The target was serine O-acetyltransferase from Pseudomonadales, an enzyme that acetylates serine on the way to cysteine. The sequence used may represent one domain of it.

Target sequence: MGPLIDRSILCRSSFWQALSSLLSAKLSIQTVSMDIWLECFADAHGPEAEEAAKDDLAATLLRDPAAENLLVPFLCYKGFHALQCHRVAHQLWNARRRTLARLLQSRVSEVFGVDIHPAVPVGRRVFIDHATGIVIGETASIGNDVSILQKVTLGGTGKEYGDRHPKIRDRAFIAAGATILGNIEIGFASTVGAGSVVLEPVPPYSTVVGVPARILCTNGL

Starting design, a three-helix minibinder of 65 residues: MSKKEKVKEYVELYFEVKRGLGDIPNSEEKIKRFQKLLNELIDEGYGEEMAKLFREASEEVKKEQ

Structure prediction before any mutation:
Amino acid sequence: MGPLIDRSILCRSSFWQALSSLLSAKLSIQTVSMDIWLECFADAHGPEAEEAAKDDLAATLLRDPAAENLLVPFLCYKGFHALQCHRVAHQLWNARRRTLARLLQSRVSEVFGVDIHPAVPVGRRVFIDHATGIVIGETASIGNDVSILQKVTLGGTGKEYGDRHPKIRDRAFIAAGATILGNIEIGFASTVGAGSVVLEPVPPYSTVVGVPARILCTNGL
Amino acid sequence: MSKKEKVKEYVELYFEVKRGLGDIPNSEEKIKRFQKLLNELIDEGYGEEMAKLFREASEEVKKEQ
Repeated sequence: MGPLIDRSILCRSSFWQALSSLLSAKLSIQTVSMDIWLECFADAHGPEAEEAAKDDLAATLLRDPAAENLLVPFLCYKGFHALQCHRVAHQLWNARRRTLARLLQSRVSEVFGVDIHPAVPVGRRVFIDHATGIVIGETASIGNDVSILQKVTLGGTGKEYGDRHPKIRDRAFIAAGATILGNIEIGFASTVGAGSVVLEPVPPYSTVVGVPARILCTNGL
Repeated sequence: MSKKEKVKEYVELYFEVKRGLGDIPNSEEKIKRFQKLLNELIDEGYGEEMAKLFREASEEVKKEQ
């Protein structure tokens, strides 16, 4: 624990340097060196990117009761790691370095089990728990303070072109294994029950469950 | 209710929501309460006090399970 902590956090001059070193090492394989990923993180560096990463880490600590301290999620939580890599891929995508963004997407999927298209905008303070098996399509969007558990799919129905993927509004909670399909809105502060198949919009403050999902309840009017 | 009591209740509900909603085992009341507590935690934000309360609550809930 000591030597890893020293290299990743305590020996680095900044939070971003520690984060970029850690994730670039995790993304590295013999055919794609750590240097390419270090460059990607360096190119993405800025006050907004660093603040977003710190916000996500804090959100993880606030929302995951299993988190023991700041260090364990920073070093070990692949949901947090995948999200930070996605934020870099999104910046590459917007800078028109799309092949590199797709290479990063592919590598993140291989390492962390999370496949988020680089075009997807993601808000602040997003919590991804366990992460494995998440797939998020190109035209989806994720708001602020959203929570997403493992095996969640934000996909299309297969019958549409263009804007075809779900829109997840602020504070939504998407439980494990949920499948949400189509250009539909998952409303503010809504909850999608684990394993649900959602084919219709979910109103704010509402909970949907089942296959196909139906409104179970609405909290507050 | 005290902040400590609300955090403990959130921790209890989180483990139920995380583990049990696949077959829709939880009551409407538990889900509504979970949403309310989650929104309150988001409004409160992260800080040293909240982090300590979370660790204490998580230890208590683990012992009870």

The site ran from a helix and loop around the target's Leu62 and Pro65, across strands and turns bearing Asp129, Arg171 and Phe173, to Asn219 near the end of the chain. All structures and outcomes described here were computed, and none was tested experimentally.

The first variant had leucine in place of the binder's Gly45 and valine in place of Ser58. Our calculations indicated that the pair strongly disfavored complex formation, leaving no reliable pose. Gly45, in a loop, had grazed the target's Leu62, while Ser58, in helix 3, had hydrogen-bonded to the Pro65 backbone. Leucine restricts a turn and valine lacks a hydroxyl, so either could have been responsible. The starting design remained the working design.

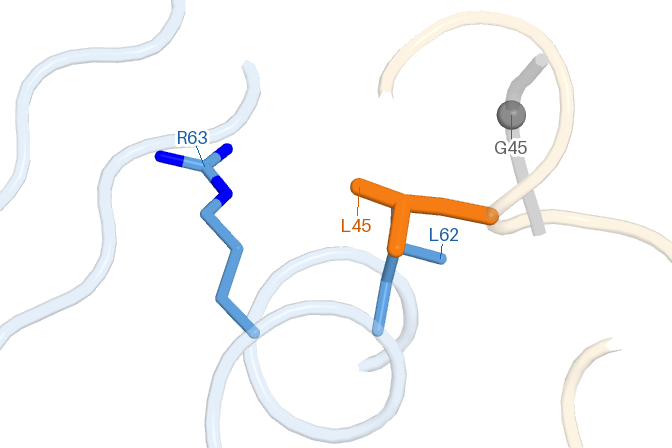
Leucine in place of Gly45, overlaid on the earlier pose near Leu62 and Arg63, with the old residue gray, the new one orange and target residues blue. The close-ups each come from a single predicted structure, whose polar contacts are dashed; some don't hold up in repeat predictions, and the text doesn't count them.

Arginine in place of Lys36, together with glutamate in place of Met50, appeared highly detrimental to predicted binding. Lys36 in helix 2 had only brushed the target's Asn219, and Met50 in helix 3 its Leu62. The variant could not be placed with confidence. A charge replacing methionine may have disturbed the helical bundle, but the changes were not separated, and both were dropped.

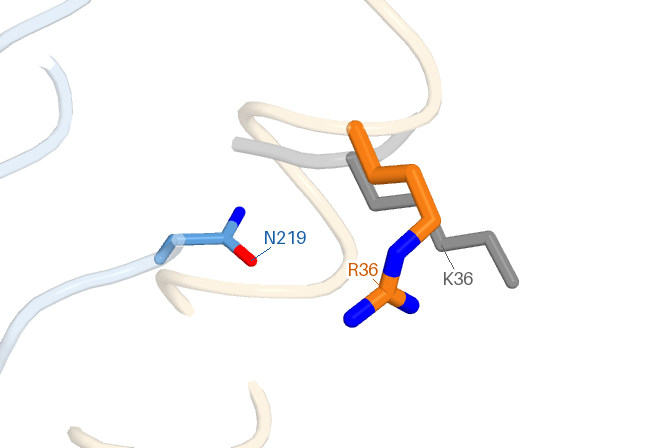
Arginine in place of Lys36, beside the target's Asn219.

With arginine in place of Gln35 in helix 2, predicted recognition of the target was better. Glutamine had hydrogen-bonded to the target's Thr191, Thr207 and Asn219. Arginine instead bonded to the backbones of Arg171 and Ala189 and lay against Ala189 and Asn219. Its long reach and guanidinium group probably suited those backbone carbonyls. The binder's Ser58 also settled against Pro65, although Lys32 lost a backbone hydrogen bond to Asn219. This became the working design.

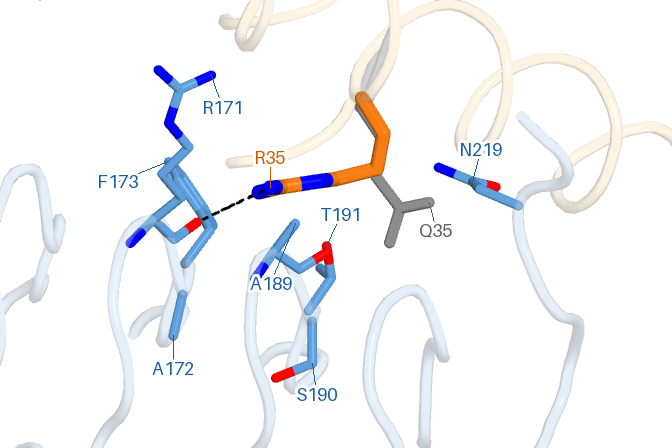
Arginine in place of Gln35, among the target's Arg171, Ala189, Thr191 and Asn219.

Next came valine in place of Ile42 and isoleucine in place of Ser58. The predicted consequence was greatly weakened binding, with no dependable pose. Ile42 in helix 2 had rested on the target's Asp145 and Arg171, and valine offered less reach. Position 58 again traded its hydroxyl for a branched hydrocarbon, suggesting a preference for serine beside Pro65, though neither substitution there was made alone. Neither change was kept.

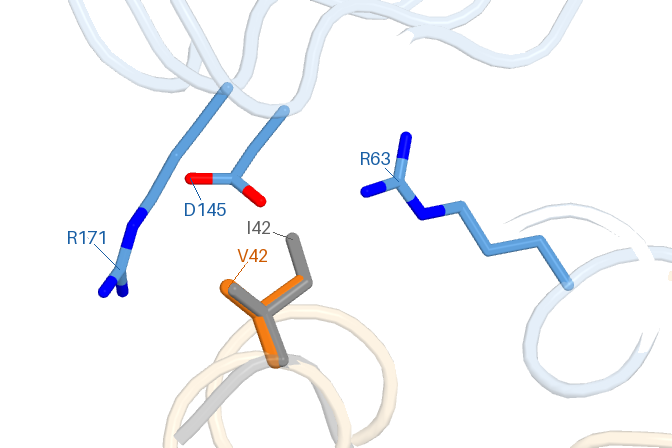
Valine in place of Ile42, near the target's Arg63, Asp145 and Arg171.

Calculations indicated that serine in place of Val7 strongly disfavored complex formation, and it was discarded. This helix 1 position had made no stable contact with the target, so interface contacts did not explain the loss of a credible pose. Valine may have helped hold the binder's own fold together.

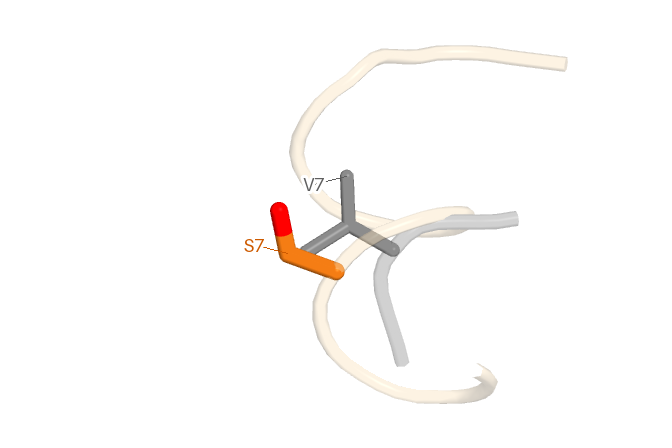
Serine in place of Val7, with no target residue close enough to draw.

Isoleucine in place of Val11, combined with lysine in place of Arg35, appeared detrimental to modelled binding. In helix 1, isoleucine leaned on the target's Pro65 just as valine had. Lysine, however, exchanged arginine's contacts with Arg171, Ala189 and Asn219 for a hydrogen bond to the Tyr205 backbone, and Ser58 lost its packing against Pro65. Positive charge alone seemed insufficient at position 35, although isoleucine could not be cleared. Val11 and Arg35 stayed.

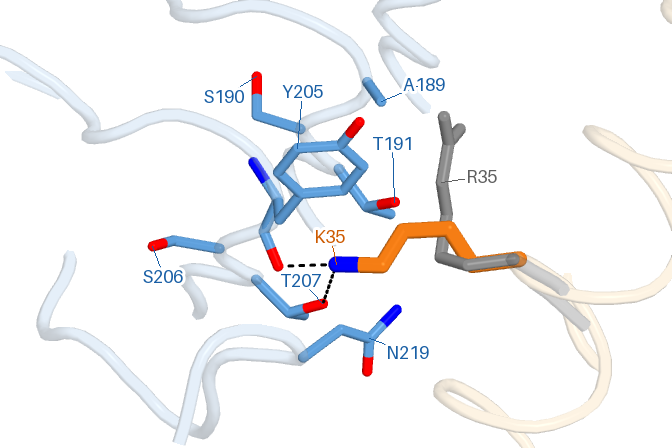
Lysine in place of Arg35, near the target's Ala189, Thr191, Tyr205 and Asn219.

In the variant with valine in place of Tyr14, predicted recognition was far poorer, and no convincing pose emerged. From helix 1, the tyrosine had lain against the target's Pro65, Phe127 and Phe173 while hydrogen-bonding to Asp129. Valine presumably could neither cover that ring-rich patch nor supply the polar tip, and tyrosine was retained.

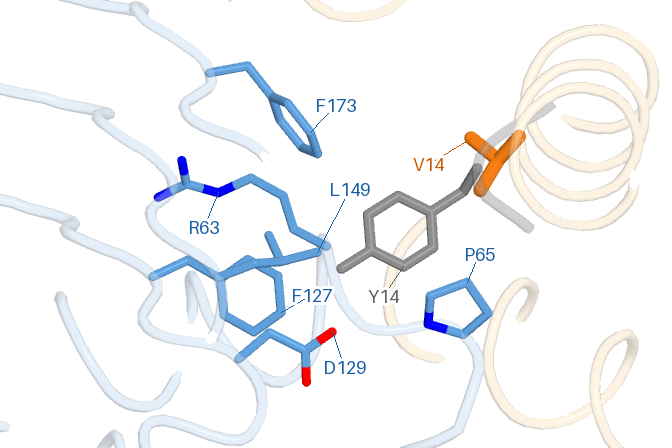
Valine in place of Tyr14, overlaid on the earlier pose near the target's Pro65, Phe127, Asp129 and Phe173.

Another variant carried arginine in place of Phe34 and phenylalanine in place of Glu48. The expected consequence was much weaker binding, without a trustworthy pose. Phe34 in helix 2 had packed against the target's Phe173, and Glu48 in helix 3 had formed a salt bridge with Arg7. Losing either the aromatic pairing or the charge pairing could have mattered. Both changes were set aside.

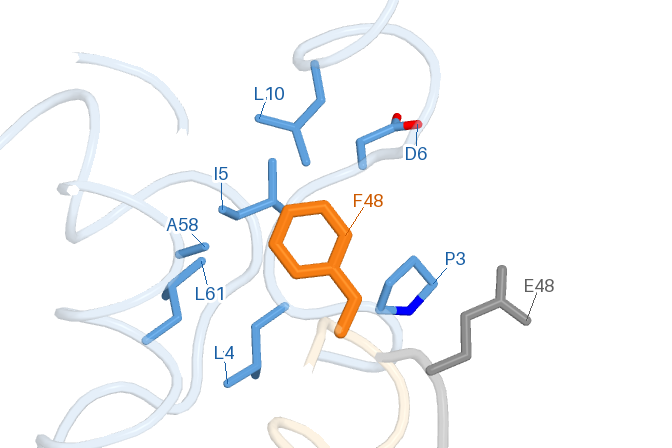
Phenylalanine in place of Glu48, overlaid on the earlier pose near the target's Asp6, Leu10, Ala58 and Leu61.

Our calculations indicated that alanine in place of both Arg19 and Ile31 favored complex formation. Arg19 in helix 1 had lacked a lasting target contact, and its replacement just reached Ala194. In helix 2, Ala31 still met the target's Thr207, as isoleucine had. Meanwhile the binder's Glu28 gained packing against Leu216, and Arg35 a hydrogen bond to Thr191. Smaller side chains may have allowed a closer fit, though neither could be credited separately. Both entered the working design.

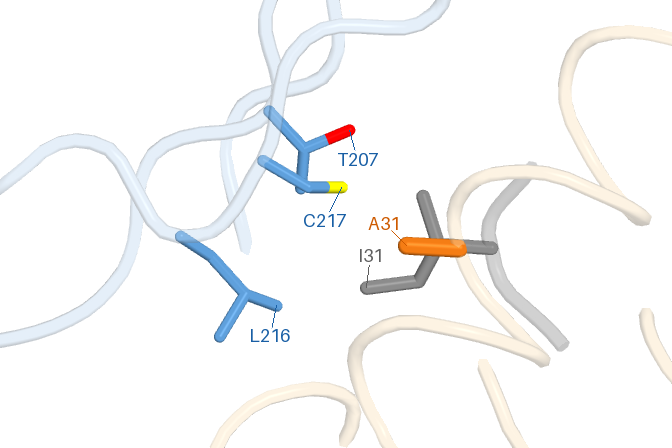
Alanine in place of Ile31, near the target's Thr207, Leu216 and Cys217.

Alanine in place of Lys18, with glutamate in place of Lys36, appeared detrimental to predicted binding. Lys18 in helix 1 had rested on the target's Leu149, whereas alanine only skimmed Leu149, Ala176 and Ala194. Position 36 remained marginal to Asn219 despite its reversed charge. The binder's Tyr46 gained contact with Leu62, but the pair was not adopted.

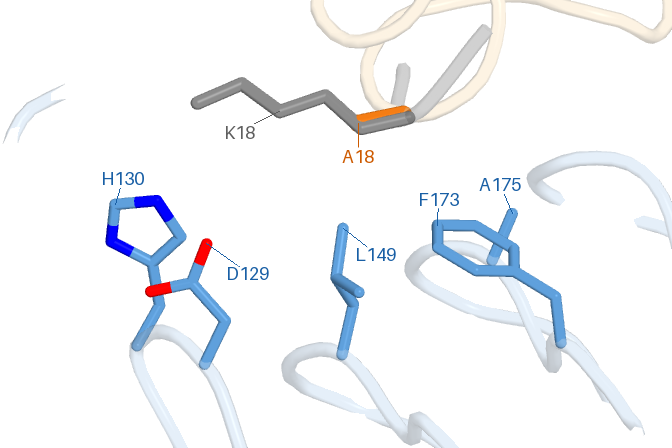
Alanine in place of Lys18, near the target's Asp129, His130 and Leu149.

With leucine in place of Phe34 and arginine in place of Leu41, both in helix 2, modelled recognition was poorer. Leu34 lost steady contact with the target's Phe173. Arg41 replaced packing against Leu62 with a hydrogen bond to its backbone. The binder's Leu21 picked up Leu216, but Phe54 lost contact with Leu62 and Arg63, and Ser58 its packing against Pro65. The new contacts apparently did not repay the lost ones, and the working design stood.

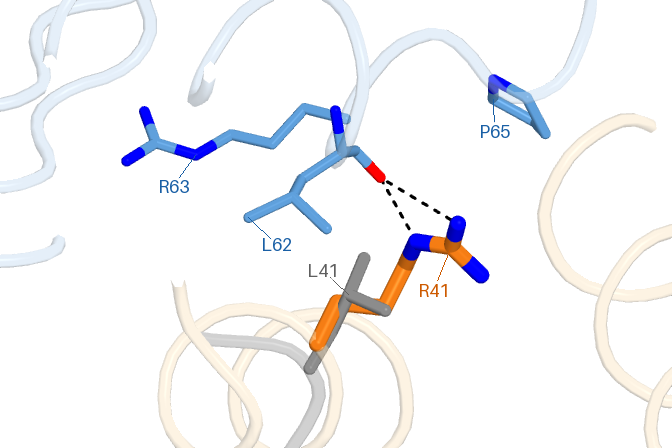
Arginine in place of Leu41, beside the target's Leu62, Arg63 and Pro65.

Alanine in place of Lys18 was then made alone. The predicted consequence was weakened binding. Firm contact with the target's Leu149 again gave way to glancing ones, so this change could hurt without glutamate at position 36. Lysine's long hydrocarbon stem probably supplied packing that a methyl group could not, and it was kept.

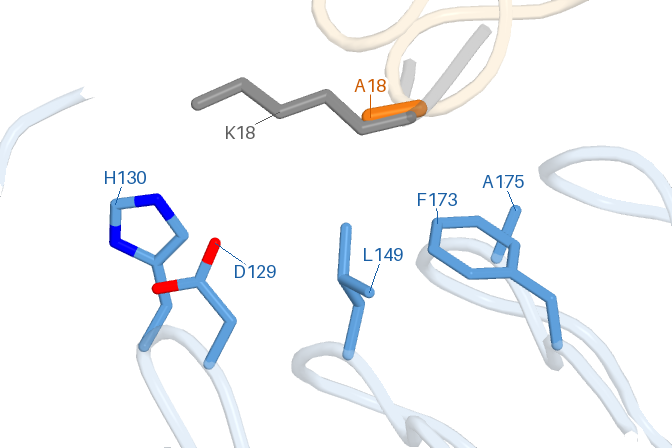
Alanine in place of Lys18 as a lone change, with the target's His130, Leu149 and Phe173.

Calculations indicated that arginine in place of Tyr14, with phenylalanine in place of Glu48, strongly disfavored complex formation. No reliable pose was found, and both were dropped. Glu48 had by then only grazed the target's Arg7, whereas Tyr14 still engaged Pro65, Phe127, Asp129 and Phe173. Arginine could in principle pair with Asp129, but this result and the valine variant were both consistent with a need for the ring. Phe48 remained a possible contributor.

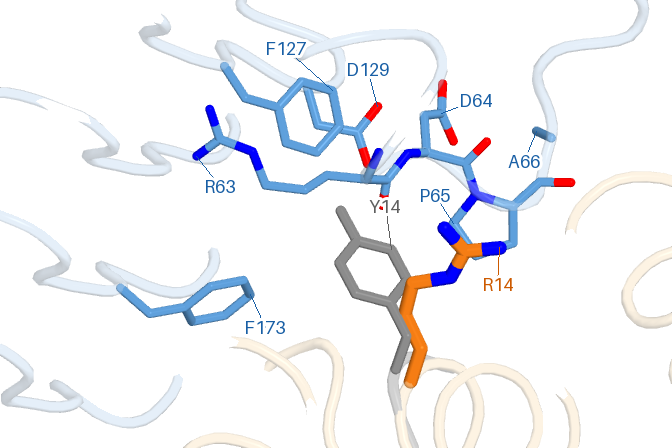
Arginine in place of Tyr14, overlaid on the earlier pose near the target's Pro65, Phe127, Asp129 and Phe173.

Leucine in place of Tyr46, in the loop before helix 3, appeared detrimental to computed binding. Tyrosine had packed against the target's Ala58 and Leu61. Leucine kept both and added Leu62, so the contacts did not explain the decline. The broader ring may have fitted better, and Tyr46 stayed.

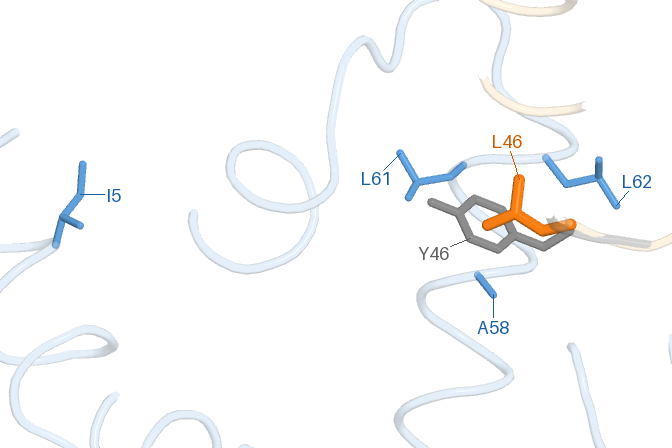
Leucine in place of Tyr46, near the target's Ala58, Leu61 and Leu62.

In the variant with glutamine in place of Lys36 and glutamate in place of Ala51, predicted recognition was better. Gln36 barely reached the target's Asn219, like lysine before it. Ala51 in helix 3 had made no steady contact, and glutamate brought a like charge near Asp6, normally a liability. The binder's Met50 gained packing against Leu62, perhaps through a small shift of the helix, but the changed residues' own contacts did not explain the gain. Both were carried forward.

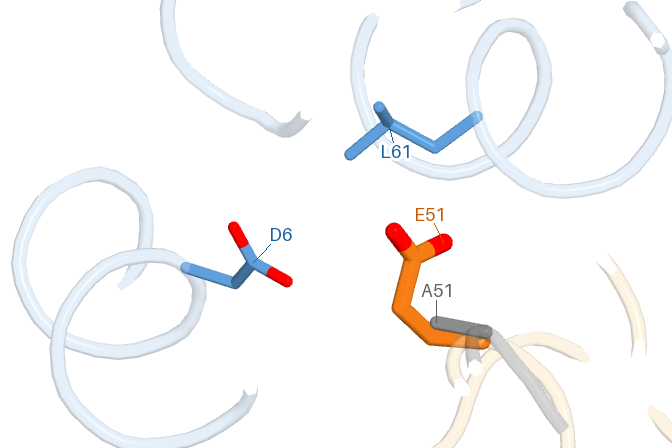
Glutamate in place of Ala51, near the target's Asp6 and Leu61.

That variant was the best overall. It carried Ala19, Ala31, Arg35, Gln36 and Glu51, had a confidently modelled interface, and was predicted to bind far better than the starting design.

Final design: MSKKEKVKEYVELYFEVKAGLGDIPNSEEKAKRFRQLLNELIDEGYGEEMEKLFREASEEVKKEQ

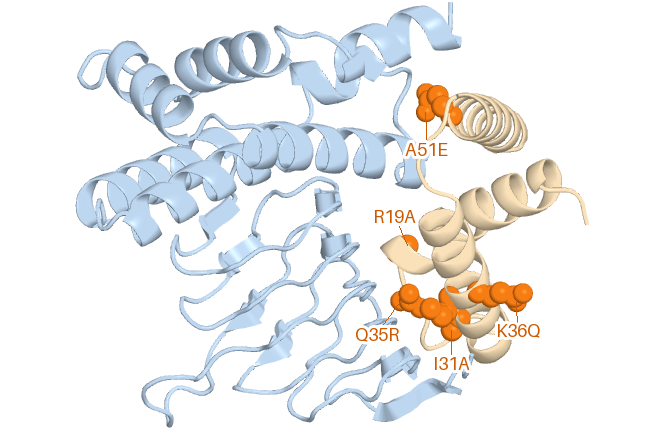
The final complex, with the target pale blue, the binder pale orange and side chains that differ from the start as orange spheres.

For this target, the predictions favored a binder with tyrosine at position 14, spanning the target's Pro65, Phe127 and Phe173 and bonding to Asp129, and arginine at 35, reaching the backbone around Arg171 and Ala189. They also favored the long lysine at 18 against Leu149 and tyrosine at 46 against Ala58 and Leu61. Paired changes gave less certain support for an aromatic ring at 34, hydrophobic side chains at 41, 42 and 50, serine at 58 and alanines at 19 and 31. The binder's Asp43, never varied, paired with the target's Arg171. The predictions argued against shrinking residues 14 or 18, trading the tyrosines or Phe34 for nonaromatic side chains, and replacing Val7 with serine, even though that position lay away from the interface.